# Shaping a minibinder for a MoaD/ThiS family protein

The target, a MoaD/ThiS family protein from candidate division MSBL1: MEKIEFKLSQPLKMKYGREKVNVQIPDGGKLRRGLEELGREIGETFVVKGKIDGPWKNHINLVVNGEPVHRSEINNYVLKDGDTVHILIPFGGG

The starting binder, 70 residues long: MTPKQIKLMALLDELDALIKAKGKLGDIKEDARLIINAGTKMIAANDDDTETYDDLIANAQSLIEIVKNL

Structure prediction before any mutation:
């Protein structure tokens, strides 16, 4: 199991009252799986049918350890134990 | 540079100037710095993913508007 830390931008932090959310995924797990576990943990939808979707789907930026990751790569981007994923959403999106 | 890269760079420069000029921004400053860093890396790499540029532009525009009203 890999331990992943999600850091939520202000719109998400304001709605869910959580700045940091830790999830666990299988070894070799992808960013998509991390986003699914995040959604399960905070009661939100980020992924539908393997793609970024749900109420926050408009203009979401994903930053893994300071590196931008395309939303189209969530099924290909392998997360490692200890990775930090920032989720940035514009105010008014959602 | 592509038109989206030019637009993004201008937004990142504006956002950077705004957050340096404001005294207390709290967590907004961290969000702004993350968008500036990510956008700078995309431009420096000459990344061609149009959707990610659109996302960065929207985030940068939103943060600029918030910071201007603080």
């Amino acid at each position: 199991m890999e331990k992943i830390e999600f850091k939520l931008s202000q719109p998400l932090k304001m709605k869910y009252g959580r700045e940091k959310v830790n999830v666990q995924i299988p070894d070799g797990g992808k960013l998509r799986r991390g986003l699914e576990e995040l959604g399960r943990e905070i009661g939100e939808t980020f992924v539908v049918k393997g793609k970024i979707d749900g109420p926050w789907k408009n203009h979401i930026n994903l930053v893994v350890n300071g590196e931008p990751v395309h939303r189209s790569e969530i099924n290909n981007y392998v997360l490692k134990d200890g990775d930090t994923v920032h989720i940035l959403i514009p105010f008014g999106g959602g | 540079m592509t038109p989206k890269q030019i637009k993004l760079m201008a937004l990142l420069d504006e956002l950077d100037a705004l957050i340096k000029a404001k005294g207390k921004l709290g967590d907004i400053k961290e969000d702004a710095r993350l968008i500036i860093n990510a956008g700078t890396k995309m431009i420096a790499a000459n990344d061609d993913d149009t959707e990610t540029y659109d996302d960065l532009i929207a985030n940068a525009q939103s943060l600029i508007e918030i910071v201007k009203n603080l």

The site spans the target's strand residues Asn61, His86 and Leu88, loops carrying His59, Pro68, His70 and Phe91, and helical Gln10, Lys13 and Arg71. The binder covers it with helices 2 and 3 and the loop between them. All structures and outcomes here are computed, so real binding may differ.

Each step makes two edits to the parent sequence, the best binder so far, which changes only when a variant outranks it.

## The central strands and the Arg71 edge

What happens with Leu34 to His and Asp55 to Trp? The calculation strongly disfavors the pair and yields no reliable complex. In the parent, Leu34 on helix 2 rests against the target's His86 and Leu88, while Asp55 on helix 3 hydrogen-bonds to its His59 and forms a salt bridge with its Arg71. A polar ring may suit the first spot poorly, and tryptophan may crowd the second.

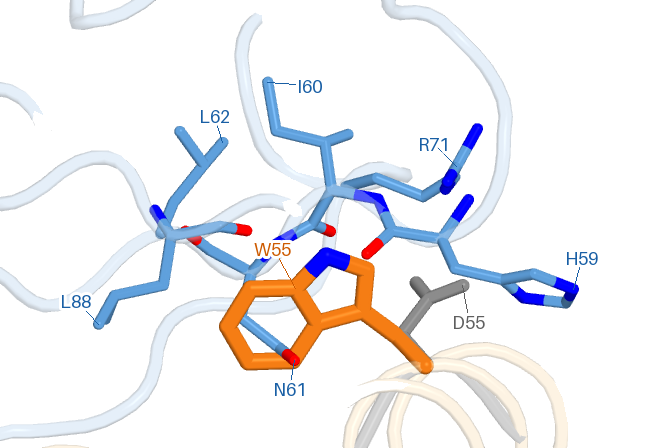
Asp55 to Trp, overlaid on the parent pose near His59, Asn61 and Arg71, with the old side chain gray, the new one orange and target residues blue. Only one of the repeated predictions is pictured each time, with dashes for its possible hydrogen bonds; the text goes by what most predictions agree on, which may be fewer bonds.

How do Asp49 to Gln and Asn59 to Phe fare? They are predicted to weaken binding greatly. Gln49, in the loop, keeps little of the aspartate's contact with target His70. Phe59 still packs in place, but lacks the asparagine's hydrogen bonds to target Asn61 and the backbone of His59, Leu88 and Ile89. Packing alone probably cannot replace that network.

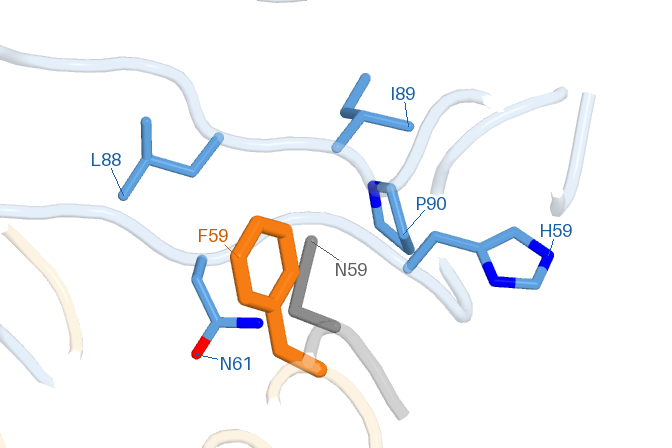
Asn59 to Phe, with target His59, Asn61, Leu88, Ile89 and Pro90.

What about Leu34 to Phe with Lys41 to Asp? This variant is far inferior by the score and has no dependable placement. Lys41, on helix 2, bonds to the backbone of target Gly66 and pairs with Glu67. Aspartate would turn that attraction into repulsion, and the larger ring at 34 may add strain.

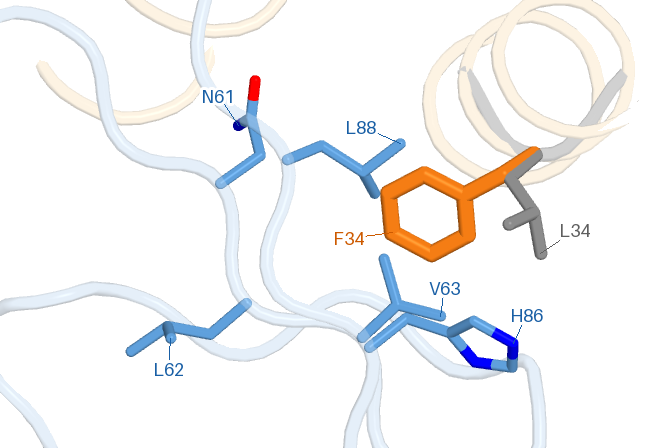
Leu34 to Phe, overlaid on the parent pose near target Val63, His86 and Leu88.

Where do Asp55 to Pro and Ile66 to Gln lead? The calculation disfavors them heavily. Pro55 touches target His59 but loses the polar links, and proline tends to disrupt helices. Gln66 only grazes target Phe91, where isoleucine packed. New bonds from binder Glu30 and Thr52 come at the cost of several contacts with target Gln10.

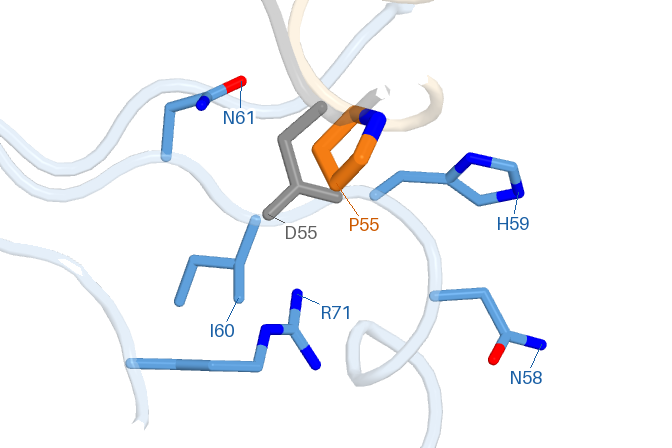
Asp55 to Pro, with target His59, Ile60 and Arg71.

What follows from Ile35 to Phe and Glu51 to Arg? Binding is predicted to diminish sharply, and the model cannot settle on a complex. Ile35 on helix 2 fits against target Asn61 and Leu88, perhaps too snugly for a ring. On helix 3, Arg51 would put a positive charge beside target Arg71, the glutamate's former partner.

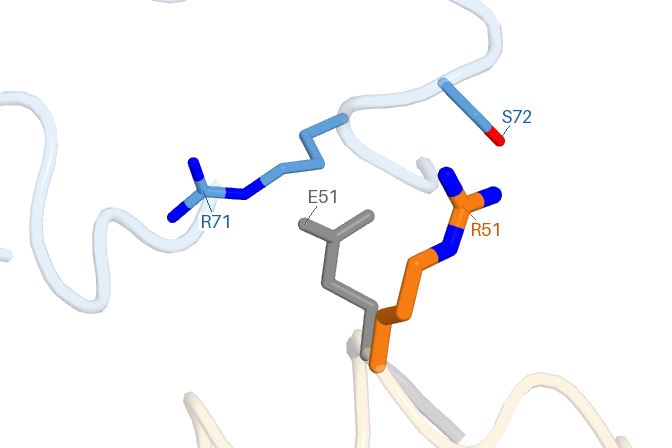
Glu51 to Arg, overlaid on the parent pose beside target Arg71 and Ser72.

And Glu51 to Val with Asp55 to Gly? The calculation favors this pair, and both edits enter the parent sequence. Both salt bridges to target Arg71 disappear, although Val51 still packs against it and Gly55 makes scant contact. Binder Thr52 gains a backbone hydrogen bond with target Asn61, and binder Ala58 reaches target Pro90. Smaller residues may let helix 3 settle differently, though neither edit can be credited alone.

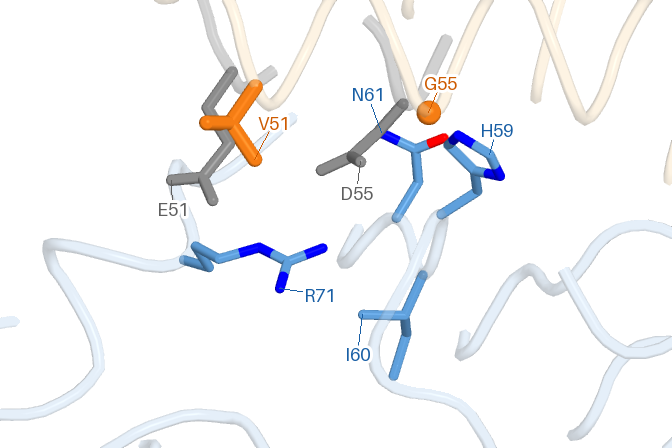
Asp55 to Gly and Glu51 to Val, with target His59, Asn61 and Arg71.

## Around Pro68, His70 and His59

How does the model receive Ala38 to Phe and Val51 to Glu? The result is much inferior by the score. The salt bridge to target Arg71 returns, and Phe38 on helix 2 extends beyond target Pro68 to Asn61 and Val63. Yet binder Asp31 loses its hold on target Ser9 and Gln10, suggesting that the added bulk displaces the helix.

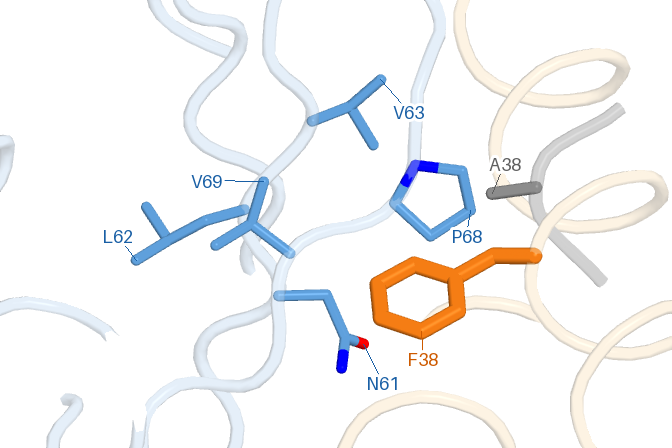
Ala38 to Phe, with target Asn61, Val63 and Pro68.

What comes of Ala38 to Val and Ala58 to Tyr? They are predicted to weaken binding severely, leaving the placement uncertain. Ala38 lies against target Pro68, and Ala58 on helix 3 against target His59 and Pro90. Either spot may lack room for more than a methyl group.

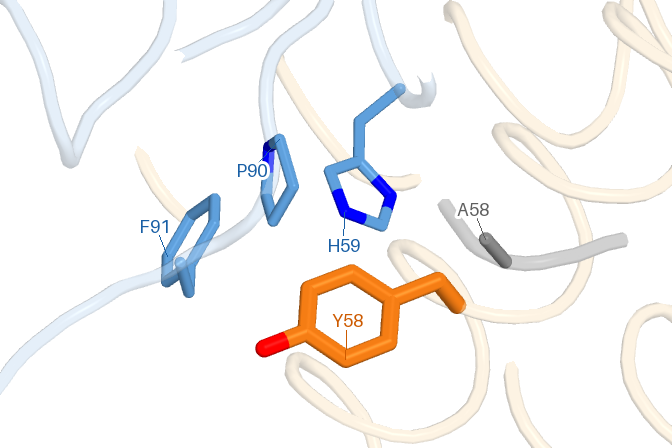
Ala58 to Tyr, with target His59, Pro90 and Phe91.

What do Asp49 to Leu and Val51 to Ala do? The calculation strongly disfavors them and finds no trustworthy pose. Leucine removes a charge beside target His70, while alanine offers less surface to target Arg71. The parent's contacts do not readily explain so large a drop.

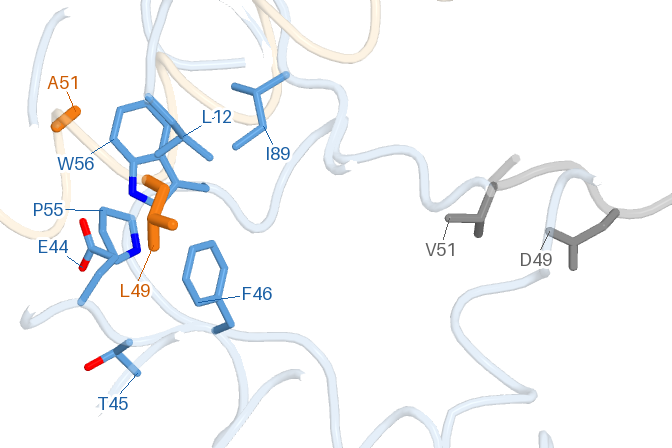
Asp49 to Leu and Val51 to Ala, overlaid on the parent pose, with target residues including Phe46, Trp56 and Ile89.

How about Met42 to Val with Ala58 to Leu? Predicted binding diminishes greatly. Val42 on helix 2 still meets target Pro68, and Leu58 still meets target His59 and Pro90. Farther away, however, binder Asp27 and Asp31 lose their hydrogen bonds to target Gln10. A changed fit at one spot may tilt the whole binder.

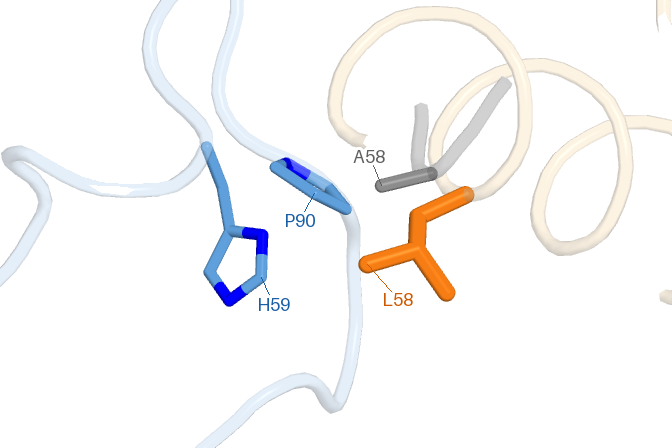
Ala58 to Leu, with target His59 and Pro90.

What is the effect of Asp54 to Asn and Asn59 to Gln? The variant is far inferior by the score, with no credible complex. Asp54 on helix 3 only brushes target His59, so suspicion falls on position 59. Glutamine retains the amide, but its extra carbon may carry it past the asparagine's hydrogen-bond partners.

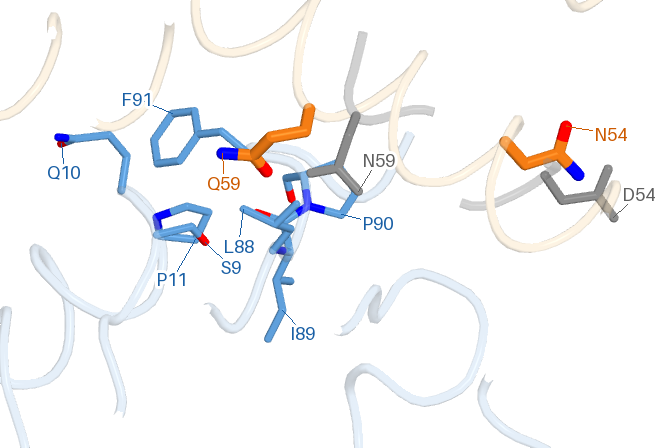
Asn59 to Gln and Asp54 to Asn, with target residues including Leu88, Ile89 and Pro90.

## The Gln10 end and the face of helix 2

What happens with Asp27 to Lys and Ile28 to Leu? They are predicted to strengthen binding, and the parent sequence takes on both. Asp27 paired with target Lys13 but sat near the like-charged Glu19. Lys27 instead forms a salt bridge with Glu19, bonds to the backbone of Leu8, and lies along Ser9, Gln10 and Lys13.

Leu28 keeps the isoleucine's contacts with target Gln10 and Phe91. Binder Leu63 now reaches Phe91 too, while binder Asn59 gives up its bond to target Leu88. The charge reversal is a plausible source of the gain, but it is not tested alone.

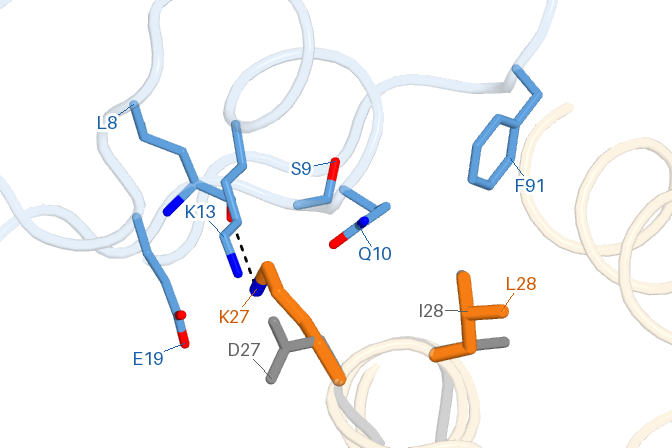
Asp27 to Lys and Ile28 to Leu, with target Leu8, Gln10, Lys13, Glu19 and Phe91.

How does Leu34 to Phe fare alongside Asp49 to Asn? The calculation disfavors this pair by a wide margin and cannot place the binder reliably. Asn49 removes the charge near target His70. Every ring tried at 34 has accompanied a steep drop, hinting that target His86 and Leu88 suit leucine's shape better.

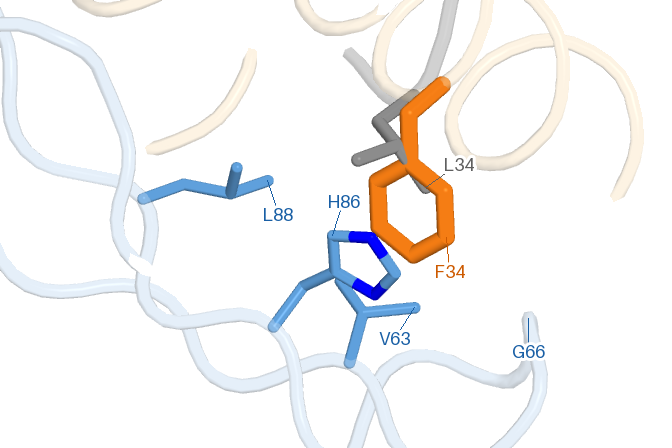
Leu34 to Phe, with target Val63, His86 and Leu88.

What about Ala38 to Gly and Val51 to Pro? Binding is predicted to weaken markedly, and no clear pose emerges. Glycine removes the methyl group that meets target Pro68, and proline may distort helix 3 near target Arg71. Since larger residues at 38 also appear in poor variants, alanine may be the best fit.

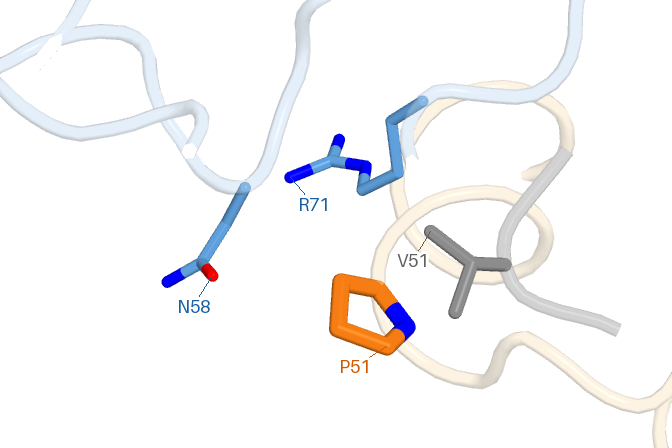
Val51 to Pro, with target Asn58 and Arg71.

Where do Lys27 to Arg and Asp31 to Thr leave the design? It is much inferior by the score, its placement unresolved. Arginine stays positive, but its broad tip may not reproduce lysine's fit at target Leu8 and Glu19. Threonine may miss the hydrogen bond that Asp31 makes to the backbone of target Gln10.

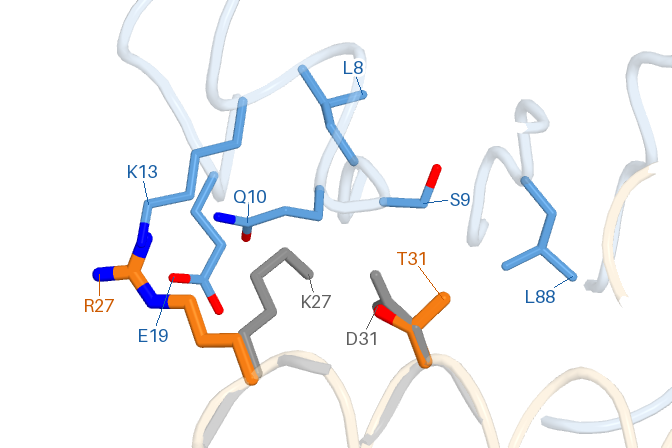
Lys27 to Arg and Asp31 to Thr, overlaid on the parent pose near target Ser9, Gln10 and Glu19.

## Beside Asn61

What follows from Leu56 to Asp and Ile66 to Leu? They are predicted to diminish binding drastically, with no convincing complex. Leu56 on helix 3 packs against target Asn61 and shares a backbone hydrogen bond with it, so aspartate could bury a charge there. Leu66 stays hydrophobic but changes the shape offered to target Phe91.

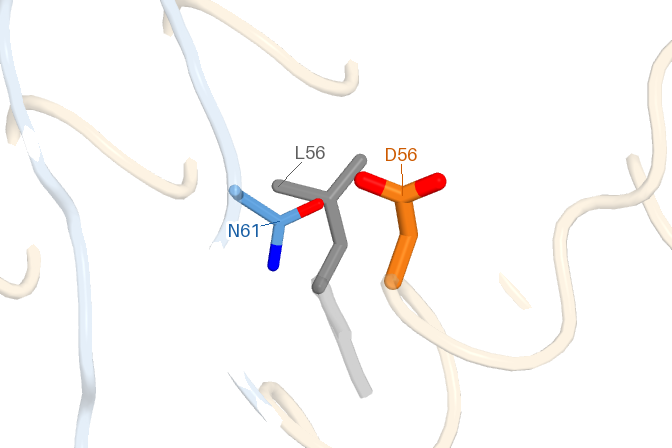
Leu56 to Asp, beside target Asn61.

And Asp31 to Tyr with Leu56 to Gln? The calculation strongly disfavors them, and the pose is unreliable. Tyrosine replaces a compact hydrogen-bond acceptor at target Ser9 and Gln10 with a bulky ring. Glutamine, though uncharged, may be too polar to pack as Leu56 does.

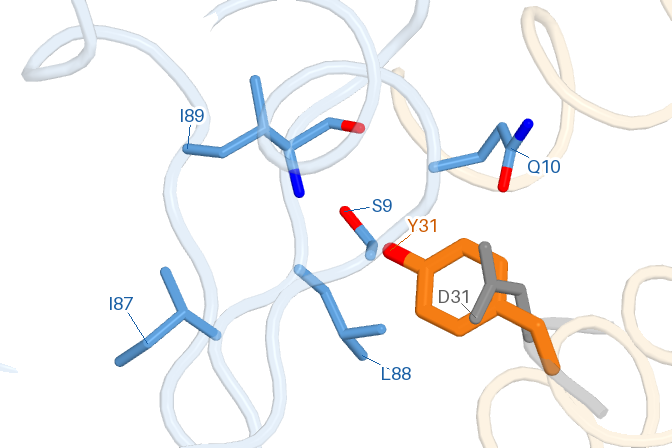
Asp31 to Tyr, overlaid on the parent pose near target Ser9, Gln10 and Leu88.

How do Val51 to Tyr and Leu56 to His fare? They are far inferior by the score and give no firm placement. Tyrosine may crowd target Arg71, while histidine is another polar substitute for the leucine beside target Asn61.

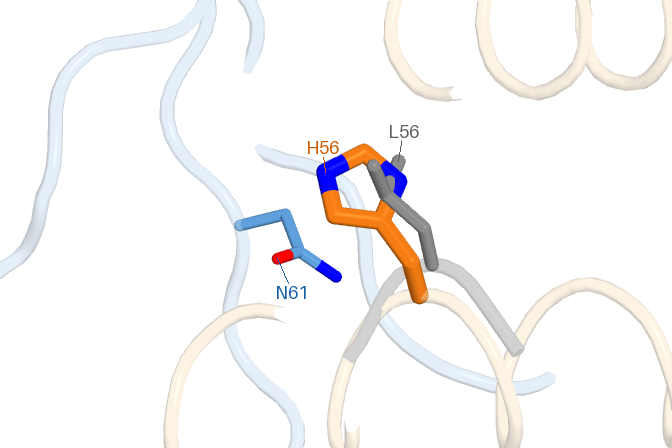
Val51 to Tyr's companion edit, Leu56 to His, beside target Asn61.

## The whole interface

The best design carries Asp27 to Lys, Ile28 to Leu, Glu51 to Val and Asp55 to Gly. It is far superior to the start by the score, and its interface is modelled with confidence.

Its sequence: MTPKQIKLMALLDELDALIKAKGKLGKLKEDARLIINAGTKMIAANDDDTVTYDGLIANAQSLIEIVKNL

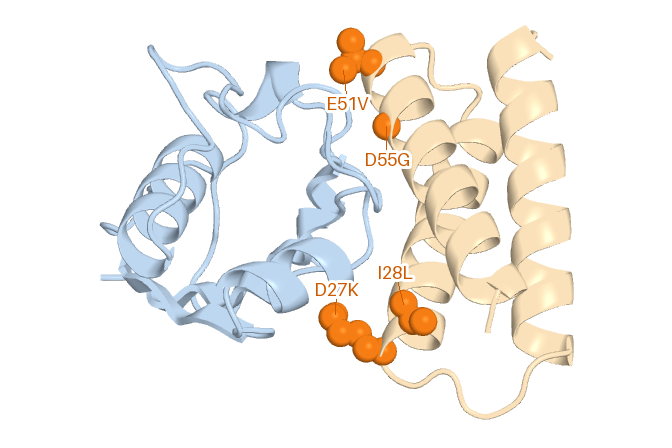
The final complex, with the target pale blue, the binder pale orange and side chains that differ from the start as orange spheres.

## What this target wants

Because the edits come in pairs, preferences at single positions remain inferences. The predictions favor a binder with precisely placed polar groups: Lys27 at target Glu19, Asp31 at the Gln10 backbone, Lys41 at Gly66 and Glu67, and Asn59 between Asn61 and the nearby backbone.

Around these, they favor aliphatic packing, with binder Leu34 and Ile35 on target Leu88, Leu56 on Asn61, and Leu28, Leu63 and Ile66 around Phe91. Alanine suits binder positions 38 and 58, and Asp49 is best retained beside target His70. Near target Arg71, the compact Val51 and Gly55 together outrank two salt bridges.

The predictions argue against aromatic rings in these close-fitting spots, polar replacements for Leu56, proline in helix 3, and like charges facing target Glu67 or Arg71. An added contact is worth little if the rest of the binder shifts and loses its hold on target Gln10.